# Designing a minibinder for a thioredoxin-like fold domain-containing protein

Target sequence: MMKQYHLYVFTQDNCPPCTRLKKHLEGLTPEENSELDLVPLKTATGQRTALAEELQVDLTPTLVVVHQAVQCDYDPDMGYEFCDLEEETVERFVGANNIIEHLDATLDAYTYAHPD

Starting binder: NKLREVAKKIREIRREVSELGSDEEAKLIVRFLAALSVQVRQASENATAEEIKEMLEKFAEYKFKKEKELLPVKKDIEKIIEELKKKVEEVYSQ

Predicted structure:
């Protein structure tokens, strides 16, 4: 079973801590930034987005690390290998200071952004 | 690499769908796209554009066969698959 992770950063407009976090992200390498999936908390009408509901996020900024458990099996009827995905949240950091404090270690632990 | 560009497009579409709202149809599509992204990440770096496009089509057919709840969003998913196939052509023609 191959383990992979996906990192979400939830933000919203008119959010000074989100602005502070985004300024910090400007200092990251392109490789590091490519690992962060910046997504909005709310739709244009003010409802939480589908991703925010799925991951149970209601505050911004919030960093969520999702483990993506993958199992692949051959389908003999279609003659092709297909992969099933099961997701589980394994880290959650709420607030700009909290995210900034843990960001380097999180990128190290869950991504390939930091080569040795 | 070219697969990373395709994965980036899947992420963009997933975000766009998520911004439409939190209704059950949006959630189904968001989950489908997460699984599709995993399927794409399994592809060889040496895969051709035609092989990636085939993968996209076969994955959707597989999910419709396996998951009845996707049928109400079948048209939306098919439209997304065609958009992704166009992105594959764009990426692999460079």
């Amino acid at each position: 079973m191959m383990k992979q992770y996906h990192l979400y950063v939830f933000t919203q407009d008119n959010c000074p801590p989100c602005t502070r976090l985004k300024k910090h992200l400007e200092g990251l390498t392109p490789e590091e930034n490519s690992e962060l999936d910046l997504v909005p908390l709310k739709t244009a009408t003010g409802q939480r987005t589908a991703l925010a509901e799925e991951l149970q996020v209601d505050l911004t900024p919030t960093l969520v690390v999702v483990h993506q458990a993958v199992q692949c099996d051959y389908d003999p009827d279609m003659g092709y290998e297909f992969c099933d995905l099961e997701e589980e949240t394994v880290e959650r950091f709420v607030g700009a200071n909290n995210i900034i404090e843990h960001l380097d270690a999180t990128l190290d632990a869950y991504t390939y952004a930091h080569p040795d | 690499n070219k697969l990373r560009e395709v994965a980036k497009k899947i992420r963009e579409i997933r975000r766009e769908v998520s911004e439409l709202g939190s209704d059950e149809e949006a959630k189904l599509i968001v989950r489908f796209l997460a699984a599709l992204s995993v399927q794409v990440r399994q592809a060889s770096e040496n895969a051709t554009a035609e092989e990636i496009k085939e993968m996209l089509e076969k994955f959707a057919e597989y999910k419709f066969k396996k998951e009845k709840e996707l049928l109400p969003v079948k048209k939306d998913i098919e439209k997304i698959i065609e958009e992704l196939k166009k992105k594959v052509e764009e990426v692999y023609s460079q």

All structures here are computed, and the effect of each substitution is inferred from those models rather than measured.

## Contacts along the binder's three helices

Step 1. Does E19Q in the starting binder favour or disfavour predicted binding?

Result: It does neither, and the parent sequence, the best design so far, stays the same. On binder helix 1, glutamate and glutamine both rest against target P40, which suggests that this contact needs no charge.

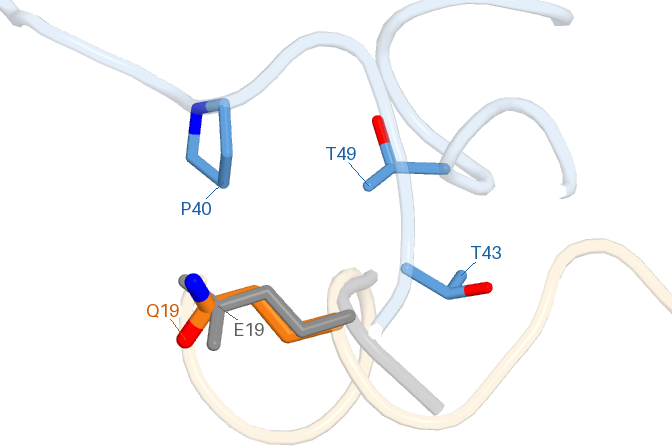
E19Q near target P40, T43 and T49, with the old side chain in gray, the new one in orange and target residues in blue. In every panel, a dashed line is a polar contact in that particular model; some don't hold up in repeat predictions, and the text doesn't count them.

Step 2. Would you rate K27E with K65N as positive, negative or null for predicted affinity?

Result: Null, most likely, so neither is kept. On binder helix 2, K27 forms a salt bridge with target E53, whereas E27 puts a like charge beside it while still touching target A50. On helix 3, N65 gives up the lysine's salt bridge to target D75. The binder's R31 also loses its bridge to target E54. These contacts do not explain the unchanged outcome.

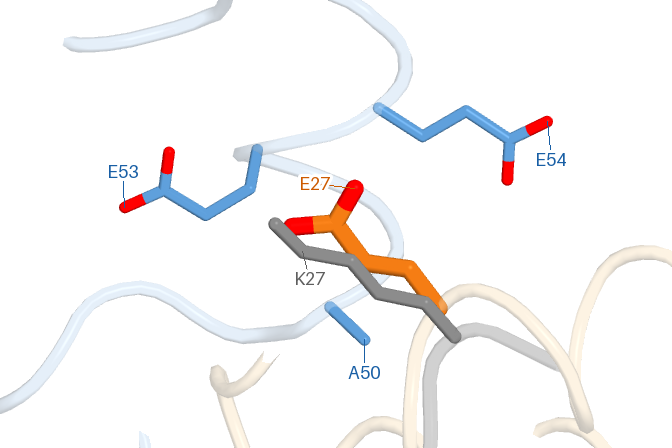
K27E beside target A50, E53 and E54.

Step 3. What happens to predicted binding in the Y62K variant?

Result: It likely stays put, and the parent sequence stands. Y62 on binder helix 3 lies against target M78 and F82. Lysine leaves M78, keeps F82 and adds a salt bridge to target D75, so the gain may offset the loss.

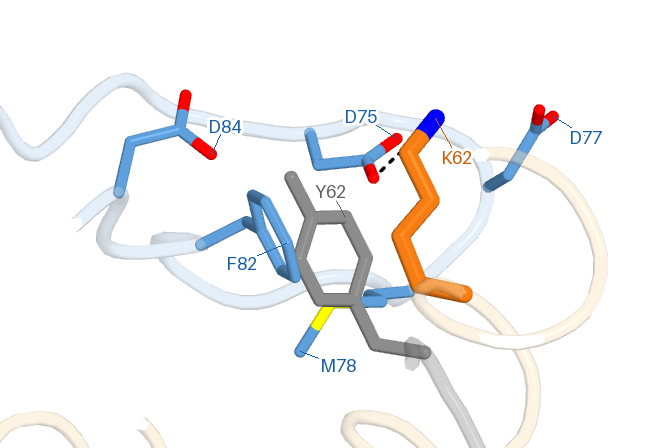
Y62K among target D75, M78, F82 and D84.

## The target helix around A50 and E54

Step 4. Is this binder improved by S18D with A26V?

Result: It appears not; predicted binding worsens sharply, and both are dropped. S18 on binder helix 1 hydrogen-bonds to the backbone of target A50 and L51 and nestles against L51, while A26 on helix 2 only grazes A50. The variant cannot be placed reliably on the target. A charged aspartate may suit the serine's close-fitting site poorly, but the larger valine could also be responsible.

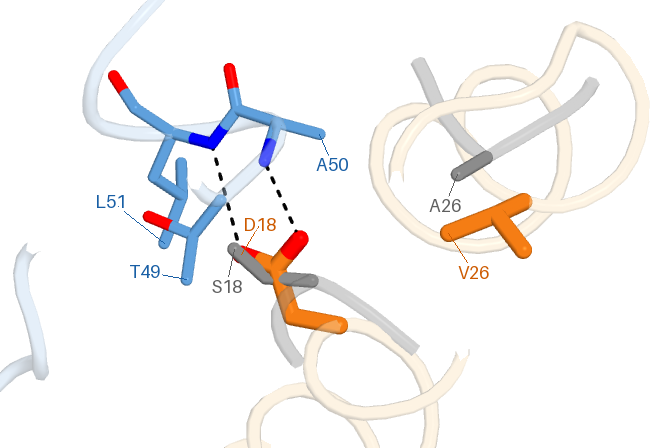
S18D and A26V near target T49, A50 and L51.

Step 5. I only have budget for variants predicted to improve binding. Does K27L with I52M qualify?

Result: It qualifies; predicted binding goes up, and this variant becomes the parent sequence. The binder's L27 gives up the salt bridge to target E53 and lies against target A50 and E54. Leucine plausibly suits the alanine's methyl group and the carbon stem of the glutamate. Position 52 on binder helix 3 has no lasting target contact before or after, although methionine could contribute indirectly.

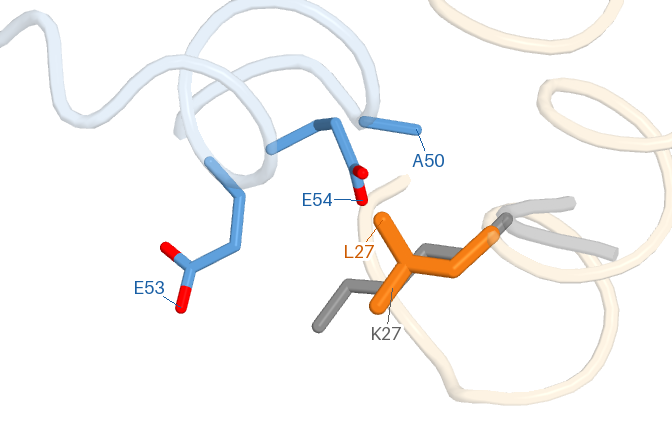
K27L against target A50, E53 and E54.

Step 6. Does R31E with E51Y strengthen or weaken the modelled complex?

Result: It weakens it greatly, leaving no dependable binding arrangement, and the pair is discarded. R31 on binder helix 2 rests on target E54 and forms a salt bridge with it, so glutamate would replace attraction with repulsion. The binder's E51, on helix 3, only brushes target Y80, but a bulky tyrosine there may share the blame.

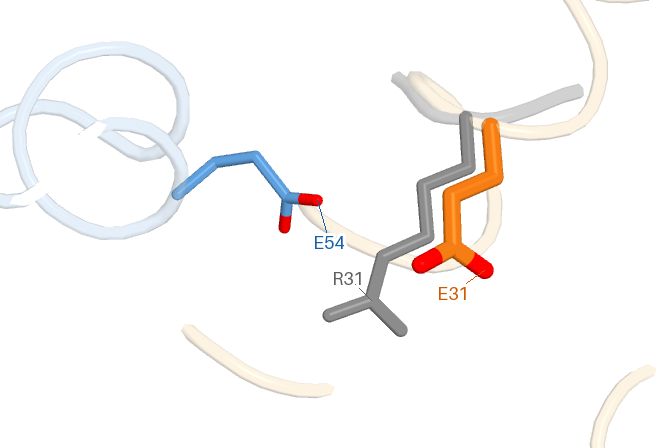
R31E near target E54, with the variant laid onto the earlier design's pose.

## The binding faces of helices 2 and 3

Step 7. Does V38N favour or disfavour predicted binding?

Result: It strongly disfavours binding in the model and is not kept. V38 on binder helix 2 sits against V70 and L85 on the target's strands, while asparagine retains only L85. A polar amide is probably costly to bury on this hydrophobic surface.

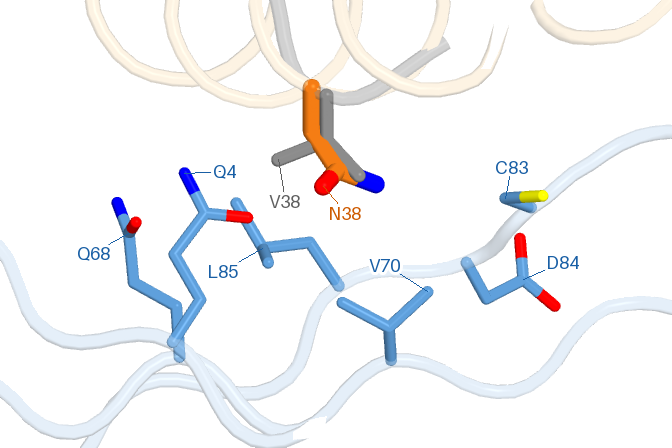
V38N facing target V70, C83 and L85.

Step 8. Is Y62F with K66R positive, negative or null for predicted affinity?

Result: Negative, most likely, and by a wide margin, so the parent sequence stands. In the parent sequence, the binder's Y62 also hydrogen-bonds to target D84. Phenylalanine still contacts target M78 and F82 but lacks the hydroxyl for that bond. One turn along helix 3, R66 preserves the lysine's salt bridge to D84. The visible changes seem small for so large a drop.

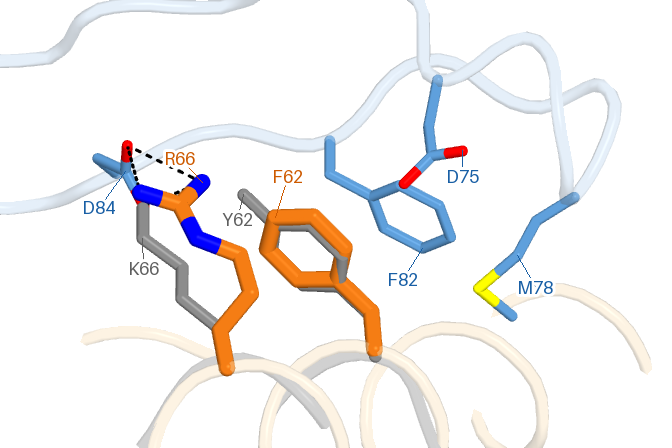
Y62F and K66R near target M78, F82 and D84.

Step 9. What happens to predicted binding in the L27Y variant?

Result: It likely goes down a long way, so leucine stays. Tyrosine touches target E54 but loses A50, and the binder's R31 no longer rests on or pairs with E54. The binder's Y62 also loses its bond to target D84. The rigid ring may be too bulky here, disturbing neighbouring contacts.

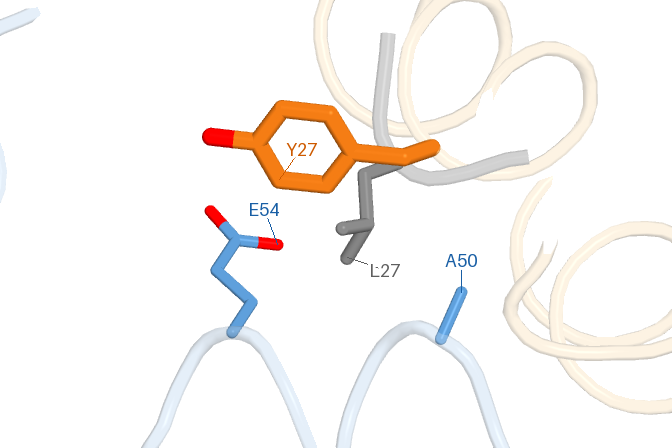
L27Y beside target A50 and E54.

Step 10. Is this binder improved by K58E?

Result: It appears not; predicted binding worsens greatly, and lysine is retained. K58 on binder helix 3 stretches across target M78, Y80 and F82. The shorter glutamate loses M78, and the binder's M55 comes away from Y80. New contacts nearby apparently do not compensate. Lysine's long carbon chain may matter, as may its positive charge near this acidic stretch of the target.

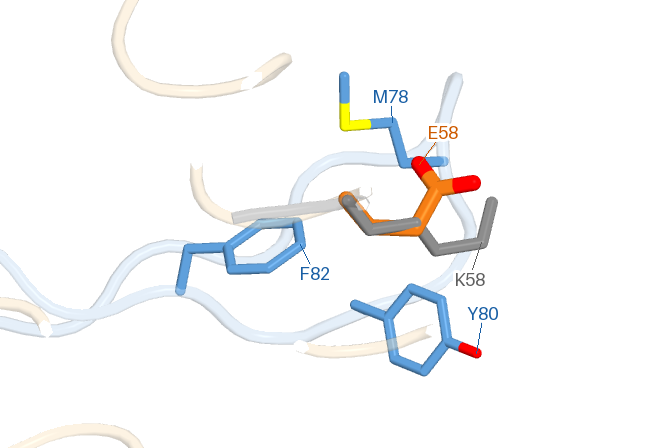
K58E against target M78, Y80 and F82.

## The loop after helix 1 and its neighbours

Step 11. Does E19L with G21P qualify if my budget covers only predicted improvements?

Result: It doesn't; predicted binding falls steeply, and both are dropped. The binder's L19 still touches target P40. In the binder's loop, G21 makes a backbone hydrogen bond with target A50, whereas proline, which has no backbone NH, lies against target T43 and Q47. The binder's L20 now bonds to A50, and its S18 loses hydrogen bonds to the backbone of target A50 and L51. This rearrangement points toward proline as the cause.

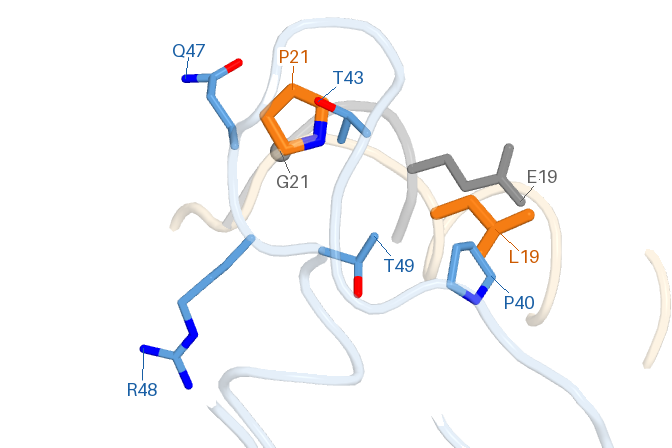
G21P and E19L near target P40, T43, Q47 and R48.

Step 12. Does L27N with R31N strengthen or weaken the modelled complex?

Result: It weakens it severely, and the parent sequence is unchanged. The binder's L27 and R31 cover target A50 and E54, with R31 supplying a salt bridge. N27 hardly reaches A50, and N31 hardly reaches E54. Short, neutral amides seem unable to replace either the packing or the charge pairing, though their separate costs are unknown.

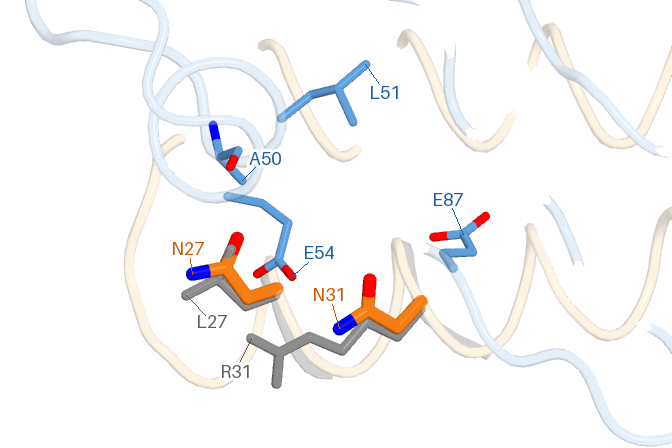
L27N and R31N facing target A50, L51 and E54.

Step 13. Does S22A with K63R favour or disfavour predicted binding?

Result: It favours binding in the model, and both substitutions enter the parent sequence. In the binder's loop, A22 keeps the serine's contact with target E53 but loses its hydrogen bond to the backbone of target R48. On helix 3, K63 skims target D84, while R63 has no persistent contact. The contacts do not account for the gain, and neither substitution can be credited alone.

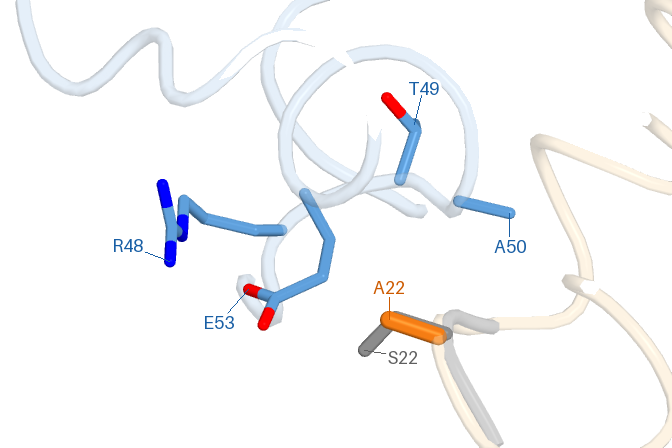
S22A near target R48, A50 and E53.

Step 14. How does R14Y with R31K rate for predicted affinity: positive, negative or null?

Result: Strongly negative, most likely, so both arginines stay. On binder helix 1, Y14 trades a hydrogen bond to target Y8 for contact with target L51, while the binder's S18 and V30 lose their packing against L51. K31 keeps the salt bridge to target E54 but no longer lies against it. Crowding by tyrosine, poorer coverage by lysine, or both could explain the drop.

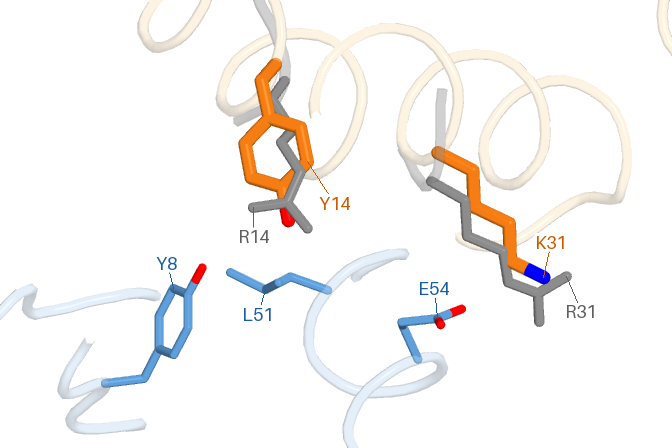
R14Y and R31K near target Y8, L51 and E54.

## The target's strands and adjoining helix

Step 15. What happens to predicted binding with Y62F alone?

Result: It likely goes down, so tyrosine stays. The binder's F62 keeps target M78 and F82 and picks up D75, but loses the hydrogen bond to target D84. Since lysine is tolerated in step 3, this position may want a polar tip that can engage a nearby aspartate. The drop is smaller than in step 8, hinting at a cost from K66R, although the parent sequences differ.

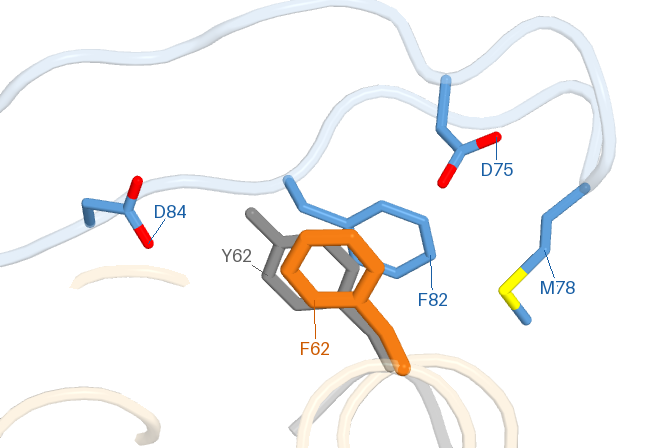
Y62F among target D75, M78, F82 and D84.

Step 16. Is this binder improved by E24K with V38A?

Result: It appears not; predicted binding is essentially unchanged, and neither is adopted. Position 24 on binder helix 2 makes no lasting target contact either way. A38 still touches target V70 and L85, and the binder's Q42 gains contact with V70. Together with step 7, this suggests that nonpolar character matters more at 38 than valine's exact size.

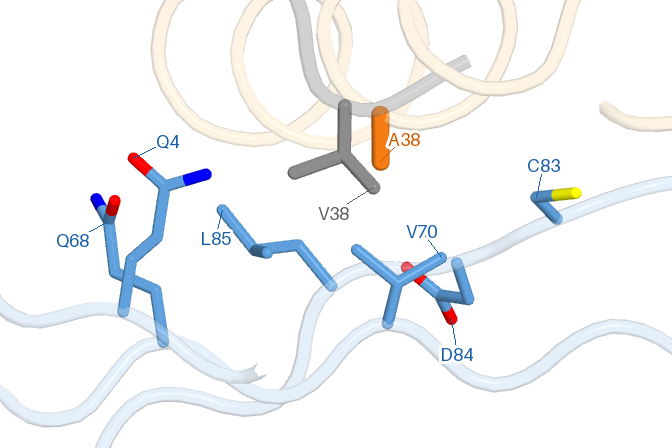
V38A facing target V70, C83 and L85.

Step 17. With funds only for variants predicted to bind better, does E19L alone qualify?

Result: It doesn't; predicted binding is flat, and glutamate stays. The binder's L19 rests on target P40 just as glutamate and glutamine do, so the position seems permissive. This supports G21P as the main problem in step 11, though the parent sequence has since changed.

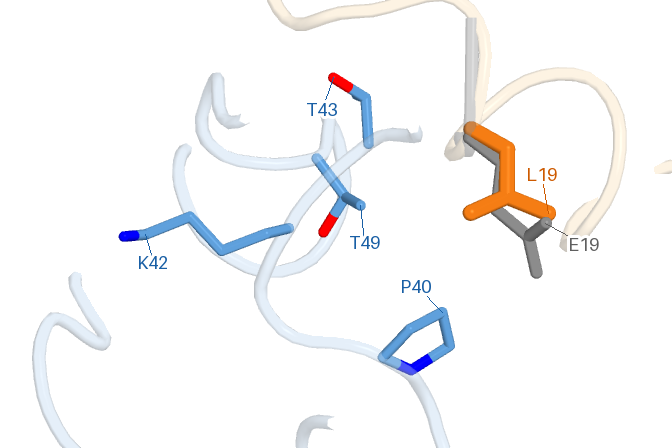
E19L near target P40, K42 and T43.

Step 18. Does R15K with A35M strengthen or weaken the modelled complex?

Result: It does neither, so the parent sequence stands. On binder helix 1, R15 only skirts target L38 and P40, whereas K15 forms a salt bridge with target D37, bonds to the L38 backbone and touches V39. On helix 2, M35 loses most of the alanine's contact with target L85, so gains and losses may cancel. As in step 16, the binder's Y62 loses its bond to target D84 while its R63 pairs with that aspartate, perhaps compensating.

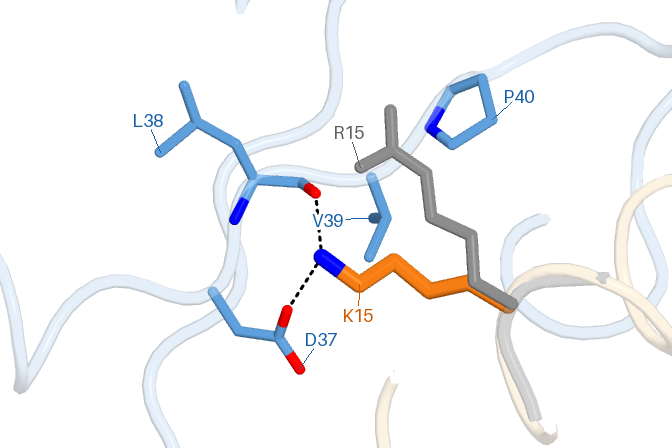
R15K beside target D37, L38, V39 and P40.

Step 19. Does V30I favour or disfavour predicted binding?

Result: It favours binding in the model and joins the parent sequence. V30 on binder helix 2 contacts target L51, while isoleucine also reaches target A50 and E54. Its extra carbon probably fills space against the target helix while preserving valine's branched, nonpolar character.

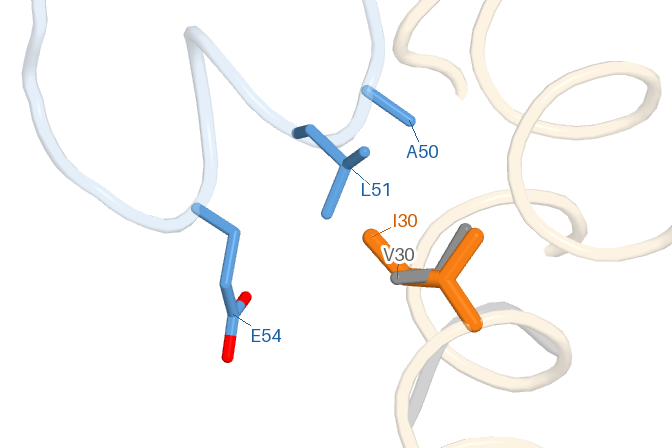
V30I against target A50, L51 and E54.

## What this target wants from a binder

The best design carries S22A, K27L, V30I, I52M and K63R. It is predicted to bind far better than the starting binder, with a confidently modelled interface.

Final binder: NKLREVAKKIREIRREVSELGADEEALLIIRFLAALSVQVRQASENATAEEMKEMLEKFAEYRFKKEKELLPVKKDIEKIIEELKKKVEEVYSQ

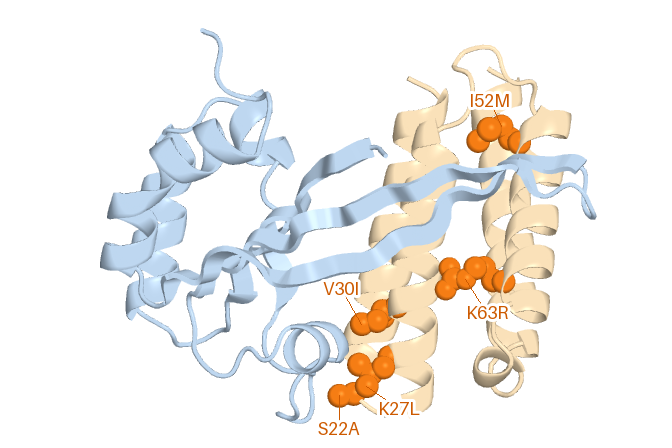
The whole final complex, with the target in pale blue, the binder in pale orange and side chains that differ from the start as orange spheres.

Against the target helix bearing A50, L51 and E54, the predictions favour medium-sized aliphatic side chains at binder positions 27 and 30, with R31 pairing with target E54. Isoleucine at 30 is the only gain traced to a single substitution. Nearby, they favour keeping the binder's S18 and G21 at the target backbone and its R14 bonded to target Y8, although the evidence for these and for R31 comes from paired substitutions. Binder position 19 accepts charged, polar or nonpolar residues.

Across the target's strands and their connecting loop, the models favour a small nonpolar residue at binder position 38 against target V70 and L85, and lysine at 58 across target M78, Y80 and F82. Binder position 62 appears to need both packing on F82 and a polar tip, with the binder's K66 pairing with target D84. The binder's Q39 and Q42 also contact these strands, but their importance is untested.

The predictions argue against tyrosine at binder position 27, asparagine at 38, glutamate at 58, phenylalanine at 62 and, probably, proline at 21. Overall, they favour close nonpolar packing with intact backbone hydrogen bonds, while an added salt bridge does not by itself assure a gain.